# Reading the interface between a minibinder and ClpS

The starting design is an 89-residue minibinder that rests an extended loop and two helices against the bacterial ATP-dependent Clp protease adaptor ClpS. All structures and binding outcomes here are computed predictions, and none comes from an experiment.

Target sequence: MLEPLYHLVLLDDDQHTYAYVIEMLGKIFGYGREKSFALARIVDTAGRVVVETADHERVTLDQGKIHGYGPDPRIPTSKGSMSAVVEAADGS

Starting binder sequence: DEKLTGLDEELTGRPMTVKEMVEFILVAVKIFKEEPGNISPEEKEQFRAMLRKILASPKAKEVLAALRKEPNGEKIIETLRKIVSEEIQ

A model of the two together, with the target as the first chain:
Amino acid sequence: MLEPLYHLVLLDDDQHTYAYVIEMLGKIFGYGREKSFALARIVDTAGRVVVETADHERVTLDQGKIHGYGPDPRIPTSKGSMSAVVEAADGS
Amino acid sequence: DEKLTGLDEELTGRPMTVKEMVEFILVAVKIFKEEPGNISPEEKEQFRAMLRKILASPKAKEVLAALRKEPNGEKIIETLRKIVSEEIQ
């Protein structure tokens, strides 16, 4: 009966810039530039970063926003959005 | 308001410079001090893992020396130690 939580996990790729991640996270989640930059540094270094923990409906909606954000105009070869996956949280 | 380095840089996975490590620590310490209730447990652990990685790197002594030059540098280093040891949740 407890409502389960999920993590929305942003995945690394080399077709986007730090500025792109910062702008996207600010737009989708309202995060400040410092938090967004720190999350971008983590995804770049670790290959993945949790950007949101919420109920399934919220993380699925925001996953769609990430997948629709588009290519990075700073990189001519950028073909589309970054990828994110939804993972069940373990209750903590 | 704050100037961040490397914003137009691609996500290449290259090793961080000392300046970038210092910058990350300053932001992370600020987030843990000022917004502890706005960070999920998983978010906290990923920041902590990165901080541990920085402190385990061969550049760690240089990073700590640079942090001592920051305003309130010794307090920042103490807060960093508490975050890494999980004295700050």
């Amino acid at each position: 009966m407890l409502e389960p939580l999920y993590h929305l996990v942003l995945l690394d790729d080399d077709q986007h810039t730090y500025a792109y991640v910062i702008e996207m996270l600010g737009k989708i989640f309202g995060y400040g530039r410092e938090k967004s930059f720190a999350l971008a540094r983590i995804v770049d270094t670790a290959g993945r970063v949790v950007v949101e923990t919420a109920d399934h409906e919220r993380v699925t909606l925001d996953q769609g926003k990430i997948h629709g954000y588009g290519p990075d105009p700073r990189i001519p070869t950028s073909k589309g959005s970054m990828s994110a996956v939804v993972e069940a949280a373990d209750g903590s | 308001d704050e100037k961040l380095t490397g914003l137009d840089e691609e996500l290449t996975g290259r090793p961080m410079t000392v300046k970038e490590m210092v910058e990350f620590i300053l932001v992370a310490v600020k987030i843990f001090k000022e917004e502890p209730g706005n960070i999920s447990p998983e978010e906290k652990e990923q920041f902590r893992a990165m901080l541990r990685k920085i402190l385990a790197s061969p550049k760690a002594k240089e990073v700590l020396a640079a942090l001592r030059k920051e305003p309130n540098g010794e307090k920042i280093i103490e807060t960093l130690r508490k975050i890494v040891s999980e004295e700050i949740q």

The binder's opening loop forms backbone hydrogen bonds with target H16, Y18, A19 and D44. Helix 1 lies along the target helix running from R33 to T45, where binder K30 pairs with target E34 and binder E20 with target R41. Between them, binder F24 covers target A38, R41 and I42. Helix 2 meets the same target helix and reaches the strand carrying target V50.

Every mutation is in the binder. Each variant is built on the best design so far, called the reference, and compared with it. The starting design is the first reference.

## The end of helix 1 and the loops

Problem: Do I31L and I39L together reduce how well the binder holds the target?

Solution: No, the predicted hold becomes firmer, and this variant becomes the reference. In helix 1, I31 touches target K35, while L31 also reaches target E34. In the following loop, I39 has no lasting contact, but L39 settles against target K35, and the backbone of binder N38 gains a hydrogen bond to that lysine. Leucine branches farther from the backbone than isoleucine, which may suit the hydrocarbon stems of these charged residues. Neither mutation can be credited alone.

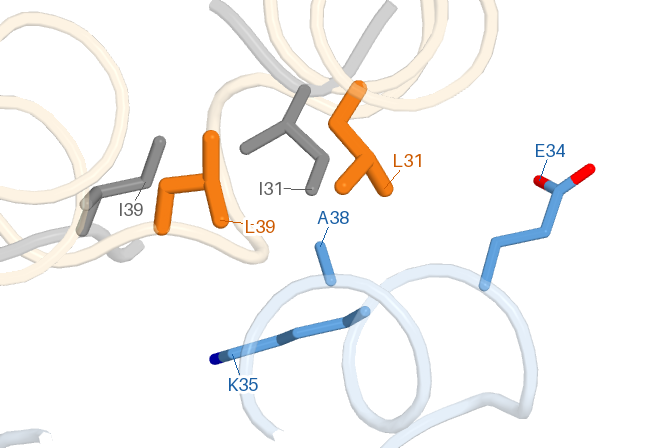
I31L and I39L near target E34, K35 and A38, with old side chains in gray, new ones in orange and target residues in blue. Throughout, dashed lines are the polar contacts of just the one model drawn; the text goes by what most predictions agree on, which may be fewer bonds.

Problem: True or false: the variant with E9L and E42D would outperform the reference.

Solution: False, it is predicted to underperform. Loop position 9 keeps its backbone hydrogen bond to target Y18 with either side chain. In helix 2, E42 lies against target H7 and T53, whereas the shorter D42 only hydrogen-bonds to T53. That exchange may be unfavorable, but its effect cannot be separated from that of E9L.

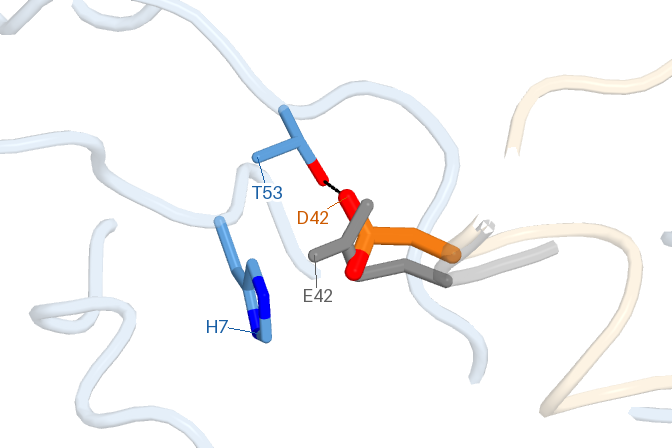
E42D beside target H7 and T53.

Problem: Is L11R harmful or helpful?

Solution: Harmful, according to the prediction. In the opening loop, L11 nestles against target T17, Y18 and D44. Arginine keeps these contacts and adds salt bridges to target D12 and D13, but the backbone-to-backbone bond with target H16 disappears, and helix 1 loses some packing on target E34 and F37. The new charge pairs seem not to repay the disturbed fit.

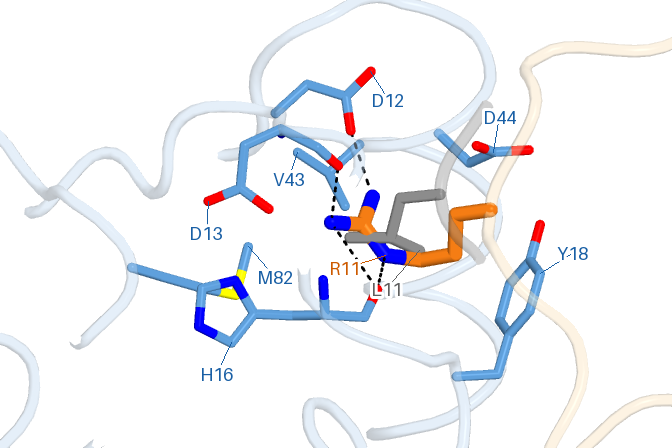
L11R among target D12, D13, H16, Y18 and D44.

Problem: Choose one label for L7K with F24G: beneficial, detrimental or neutral.

Solution: Detrimental, by a large predicted margin. Binder L7 packs against target F37 and forms backbone bonds with target Y18 and A19, while K7 merely grazes A19. Glycine at 24 gives up the ring's contacts with target A38, R41 and I42. The binder shifts, and more helix 1 contacts fall away. Lost hydrophobic packing is a likely cause, though each mutation's share is unknown.

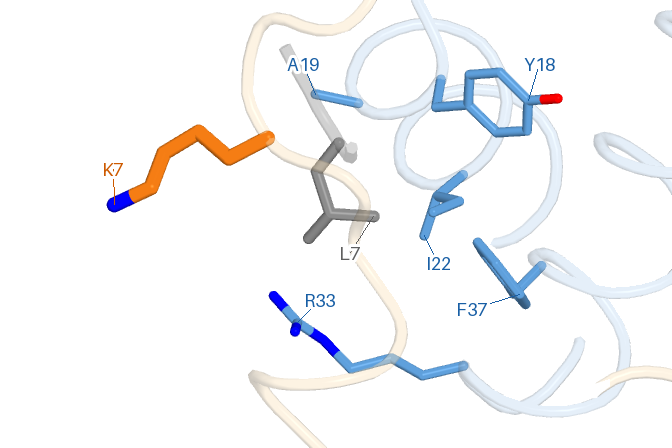
L7K near target Y18, A19, I22 and F37.

Problem: After the E10P mutation, does binding go down?

Solution: No, predicted binding goes up instead, and E10P joins the reference. Glutamate and proline both rest on target I75, so the contacts do not explain the gain. Proline restricts backbone rotation and may hold the loop closer to its bound shape.

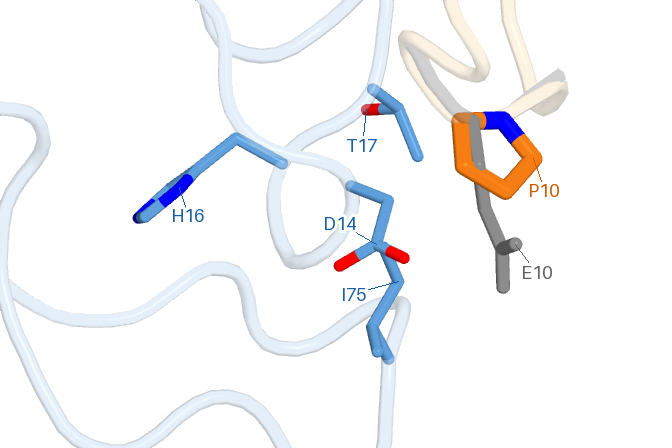
E10P with target D14, H16, T17 and I75.

## Charged positions on the helices

Problem: Would K30T with E42D make the binder better?

Solution: Probably not; it looks worse in the prediction. Binder K30 lies against target E34 and forms a salt bridge with it, while T30 has no stable partner. D42 trades packing on target H7 and V50 for a hydrogen bond to target T53. E42D has now appeared in two losing pairs, which casts suspicion on it without isolating it.

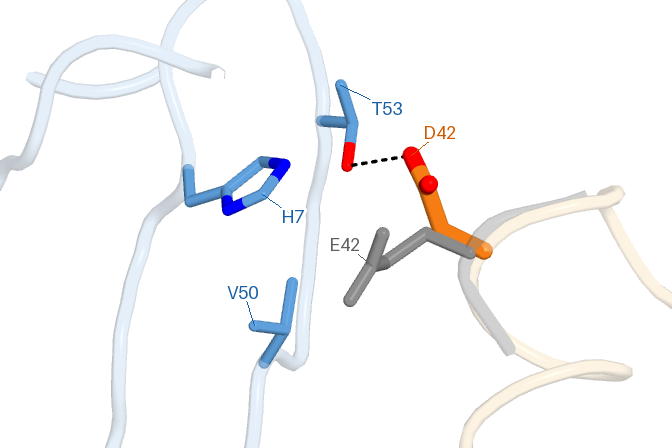
E42D near target H7, V50 and T53.

Problem: Does K30N loosen the binder's hold on the target?

Solution: No, the predicted hold is about the same, and the reference keeps K30. Asparagine replaces the salt bridge to target E34 with a hydrogen bond. A neutral polar contact appears to be enough here.

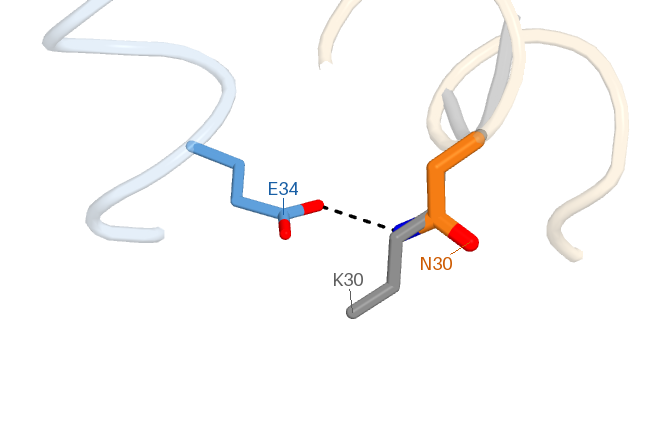
K30N facing target E34.

## Around target R41 and D44

Problem: True or false: the L11N variant would bind better than the reference.

Solution: False, it is expected to bind less well. Asparagine preserves the backbone pairing with target H16 and adds a hydrogen bond to that residue's backbone. It still touches target D44 but loses leucine's packing on target T17 and Y18. Together with L11R, this suggests that a nonpolar fit matters more here than added polar bonds.

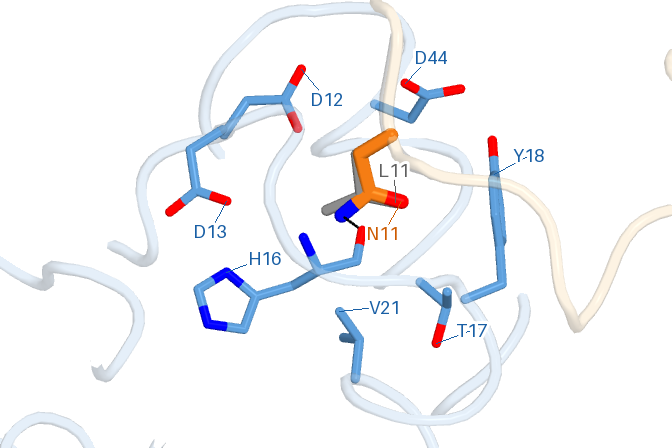
L11N beside target H16, T17, Y18 and D44.

Problem: Is the combination of F24Y and V27Y harmful or helpful?

Solution: Very harmful, as modelled. Binder Y24 retains contact with target A38 and R41 but loses target I42, while Y27 touches target E34 and F37 as valine does. The salt bridge from binder E23 to target R41 breaks, and binder R14 brings its positive charge near that arginine. The larger side chains may crowd helix 1 out of position, though either could be responsible.

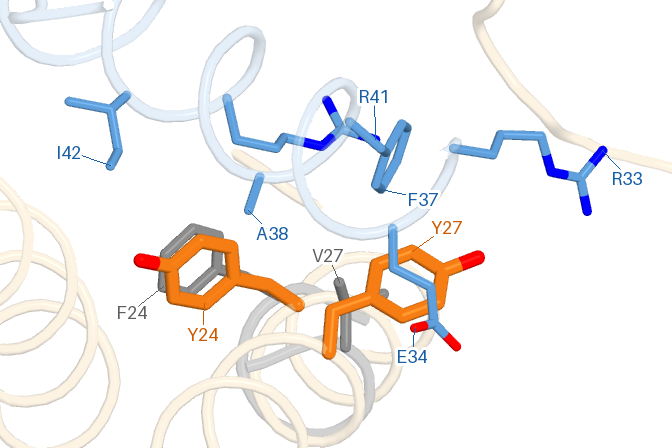
F24Y and V27Y along target E34, F37, A38, R41 and I42.

Problem: Which label fits E20W: beneficial, detrimental or neutral?

Solution: Strongly detrimental, the prediction says. Tryptophan still leans on target R41 from helix 1 but cannot form glutamate's salt bridge. Aromatic rings can interact well with arginine, yet this site seems to prefer a negative charge. The added bulk may also play a part.

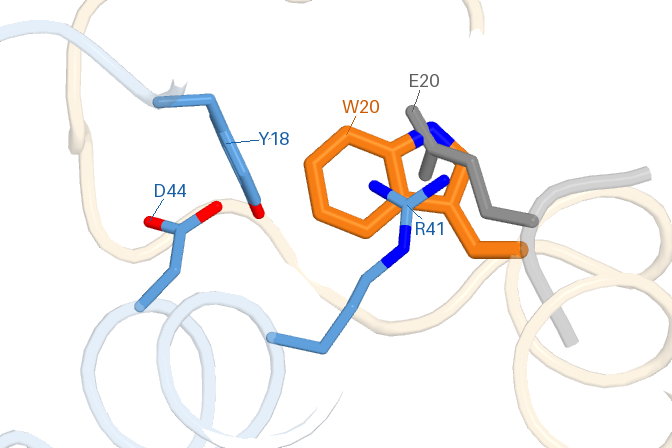
E20W near target Y18, R41 and D44.

## Hydrophobic contacts around target F37 and I42

Problem: Does binding drop after the F47Y mutation?

Solution: Yes, predicted binding drops. In helix 2, F47 sits against target A38, L39 and I42, and tyrosine loses the L39 contact. Binder L7 and E23 also leave target F37, and E23 loses its salt bridge to target R41. The added hydroxyl may be hard to accommodate in this largely nonpolar patch.

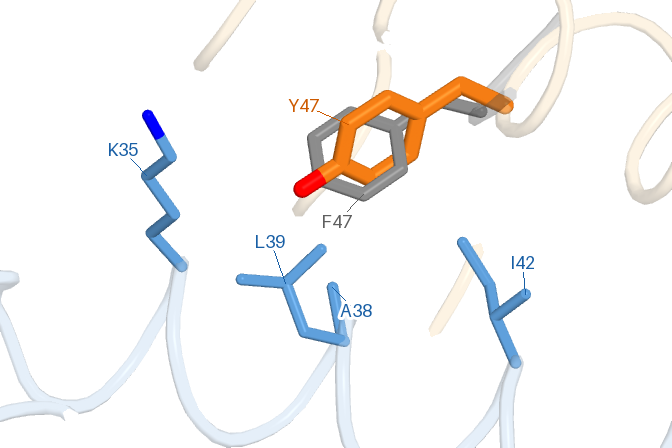
F47Y beside target K35, A38, L39 and I42.

Problem: Would L7F improve the binder?

Solution: Probably not; the computed result is worse. Binder L7 fits against target A19, I22 and F37. Phenylalanine keeps the first two but loses F37, along with the backbone bond to target Y18. The rigid ring may keep the loop from lying as closely as it does with leucine.

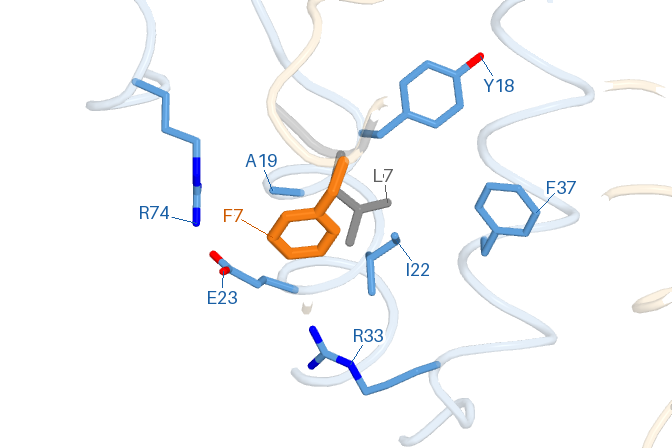
L7F among target Y18, A19, I22 and F37.

Problem: Does M50I weaken the binder's grip?

Solution: Yes, the predicted grip is weaker. Both side chains reach from helix 2 to target I42 and T45, so the local contacts offer no explanation. Elsewhere, binder Q46 gains contact with target I42 and binder E43 stops packing against target K35. Isoleucine's branch next to the backbone may alter how the helix sits.

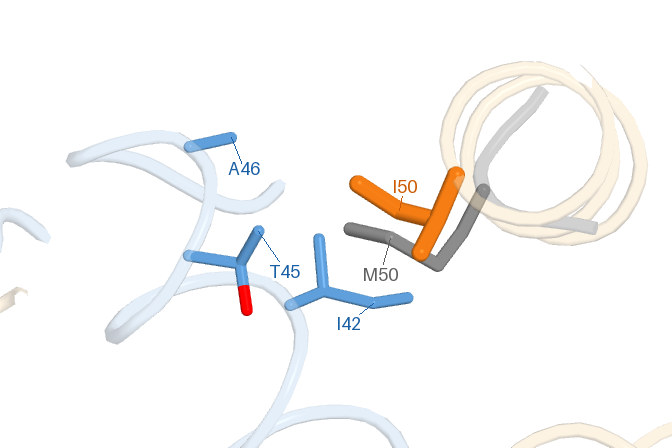
M50I with target I42, T45 and A46.

Problem: True or false: the F47I variant would outperform the reference.

Solution: True, it is predicted to do so, and F47I is carried forward. Phenylalanine contacts target A38, L39 and I42, whereas isoleucine only brushes I42, so the contacts do not account for the improvement. Since the larger tyrosine fares worse, one possibility is that space is tight and a smaller side chain relieves crowding.

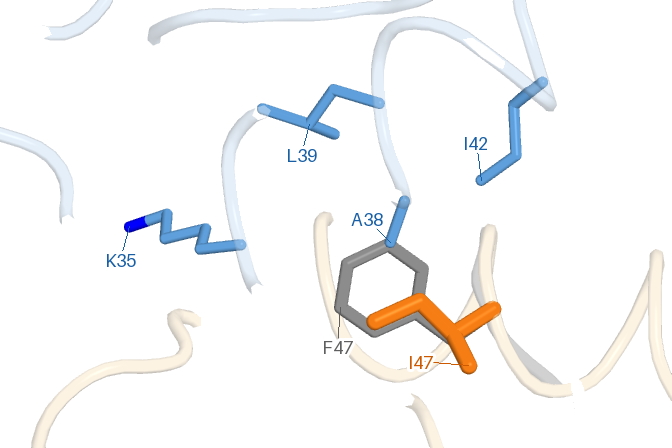
F47I beside target K35, A38, L39 and I42.

## The interface edges and the target strand

Problem: Does K30Q help or harm?

Solution: Neither, as far as the prediction shows, so K30 stays. Glutamine lies against target E34 without a salt bridge. As with K30N, the positive charge appears dispensable.

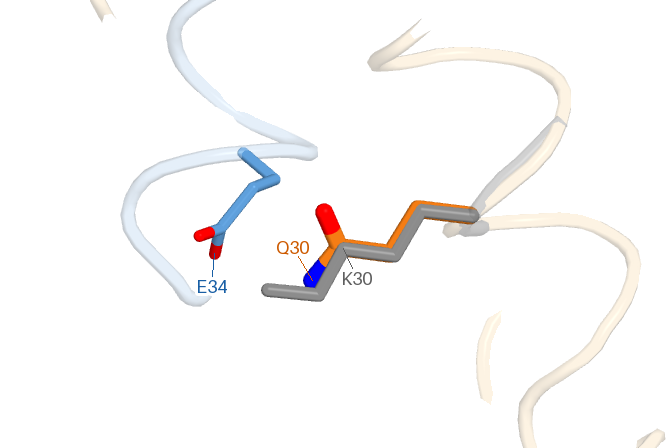
K30Q facing target E34.

Problem: Choose one label for Q46F: beneficial, detrimental or neutral.

Solution: Detrimental, with a large predicted loss. In helix 2, Q46 both touches target V50 and hydrogen-bonds to its backbone. Phenylalanine keeps the touch but cannot make the bond, and binder P10 also parts from target I75. The ring probably leaves a polar backbone group on the strand without a partner.

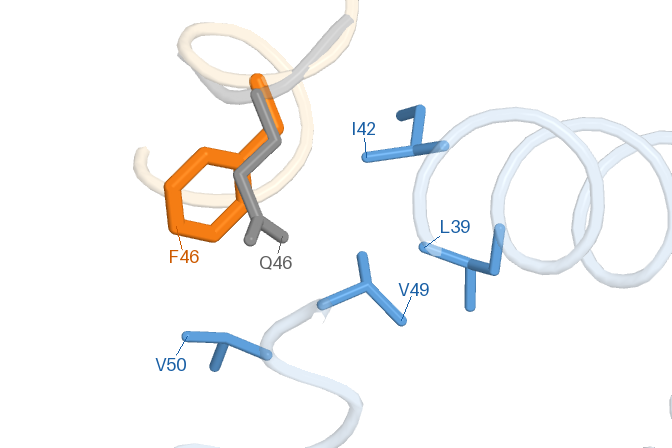
Q46F near target L39, I42, V49 and V50.

Problem: After L4T, does binding to the target go down?

Solution: No, predicted binding stays about level, and the reference keeps L4. Threonine gives up leucine's contact with target F37. Binder L7 also leaves target I22 and F37, and binder E23 loses its salt bridge to target R41. Meanwhile, binder T5 gains packing on target Y18 and a hydrogen bond to target R41, so this end of the loop may compensate by rearranging.

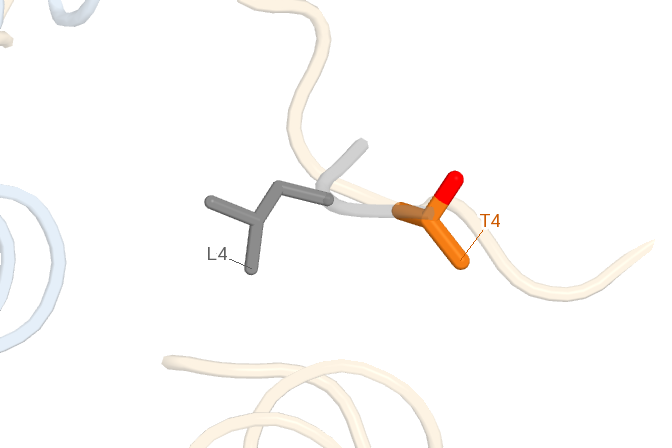
L4T with the old binder laid onto the new pose and no target residue close enough to be drawn.

Problem: Would E20S with Q46I make a better binder?

Solution: Probably not; it looks far worse in the model. Serine at 20 hardly reaches target R41, and the salt bridge is gone. Isoleucine at 46 contacts target I42 and V50 but lacks the hydrogen bond to the strand. The blame cannot be divided, although E20W and Q46F each suggest that one of these polar interactions matters.

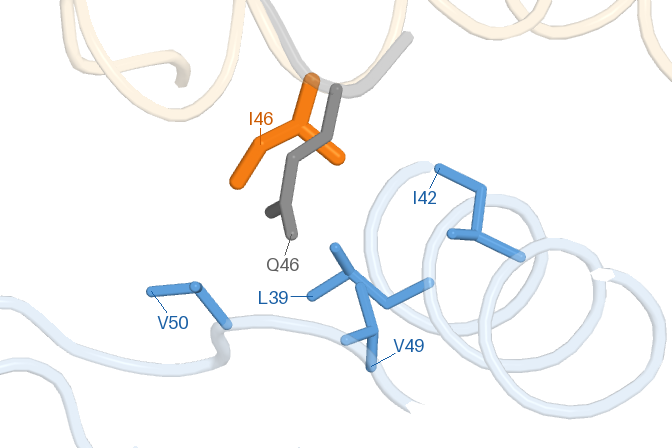
Q46I near target L39, I42, V49 and V50.

Problem: Do E42A and M50L together reduce the binder's hold?

Solution: No, the predicted hold is essentially unaffected, and the reference stands. Alanine at 42 keeps contact with target V50 but loses target H7. Leucine at 50 stays on target I42 and swaps target T45 for R41, while binder M16 takes over the T45 contact. Both positions seem to allow some change, though opposing effects could be cancelling.

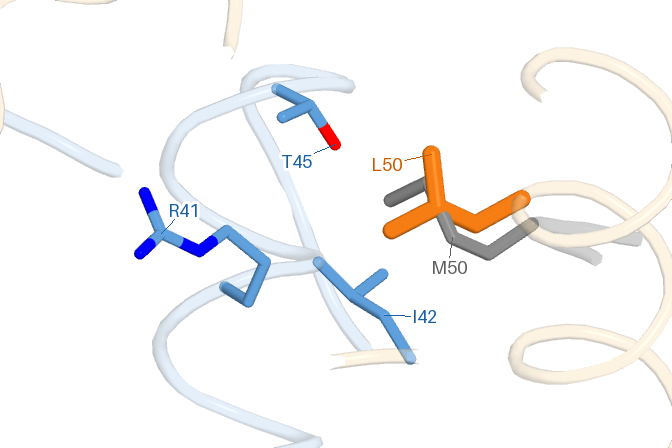
M50L with target R41, I42 and T45.

## What ClpS wants from a binder

The best design overall carries E10P, I31L, I39L and F47I. Its predicted binding is far better than that of the starting design, and its interface is modelled with confidence.

Final binder sequence: DEKLTGLDEPLTGRPMTVKEMVEFILVAVKLFKEEPGNLSPEEKEQIRAMLRKILASPKAKEVLAALRKEPNGEKIIETLRKIVSEEIQ

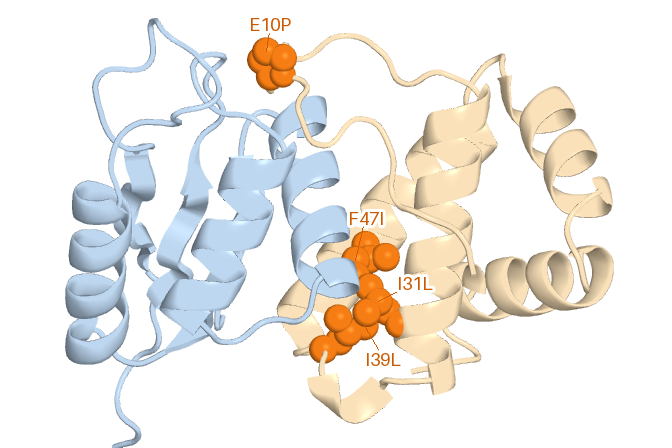
The whole final complex, with the target in pale blue, the binder in pale orange and side chains that differ from the start as orange spheres.

The predictions favor an opening loop whose backbone pairs with target H16, Y18 and A19, with leucines at binder positions 7 and 11 and proline at 10. In helix 1, they favor glutamate at 20 opposite target R41. They also favor keeping binder F24 and V27 and placing leucines at 31 and 39 beside target K35, although that evidence comes only from paired mutations. In helix 2, they favor glutamine at 46 to bond with the backbone of target V50, and isoleucine over an aromatic ring at 47.

There is more freedom at binder position 30, which accepts lysine, asparagine or glutamine, and at 4, which accepts threonine. Alanine at 42 and leucine at 50 are tolerated together.

The predictions weigh most heavily against replacing binder E20 or Q46, and against the pairs that alter F24. They also disfavor arginine or asparagine at 11, phenylalanine at 7, tyrosine at 47, isoleucine at 50 and, less certainly, aspartate at 42.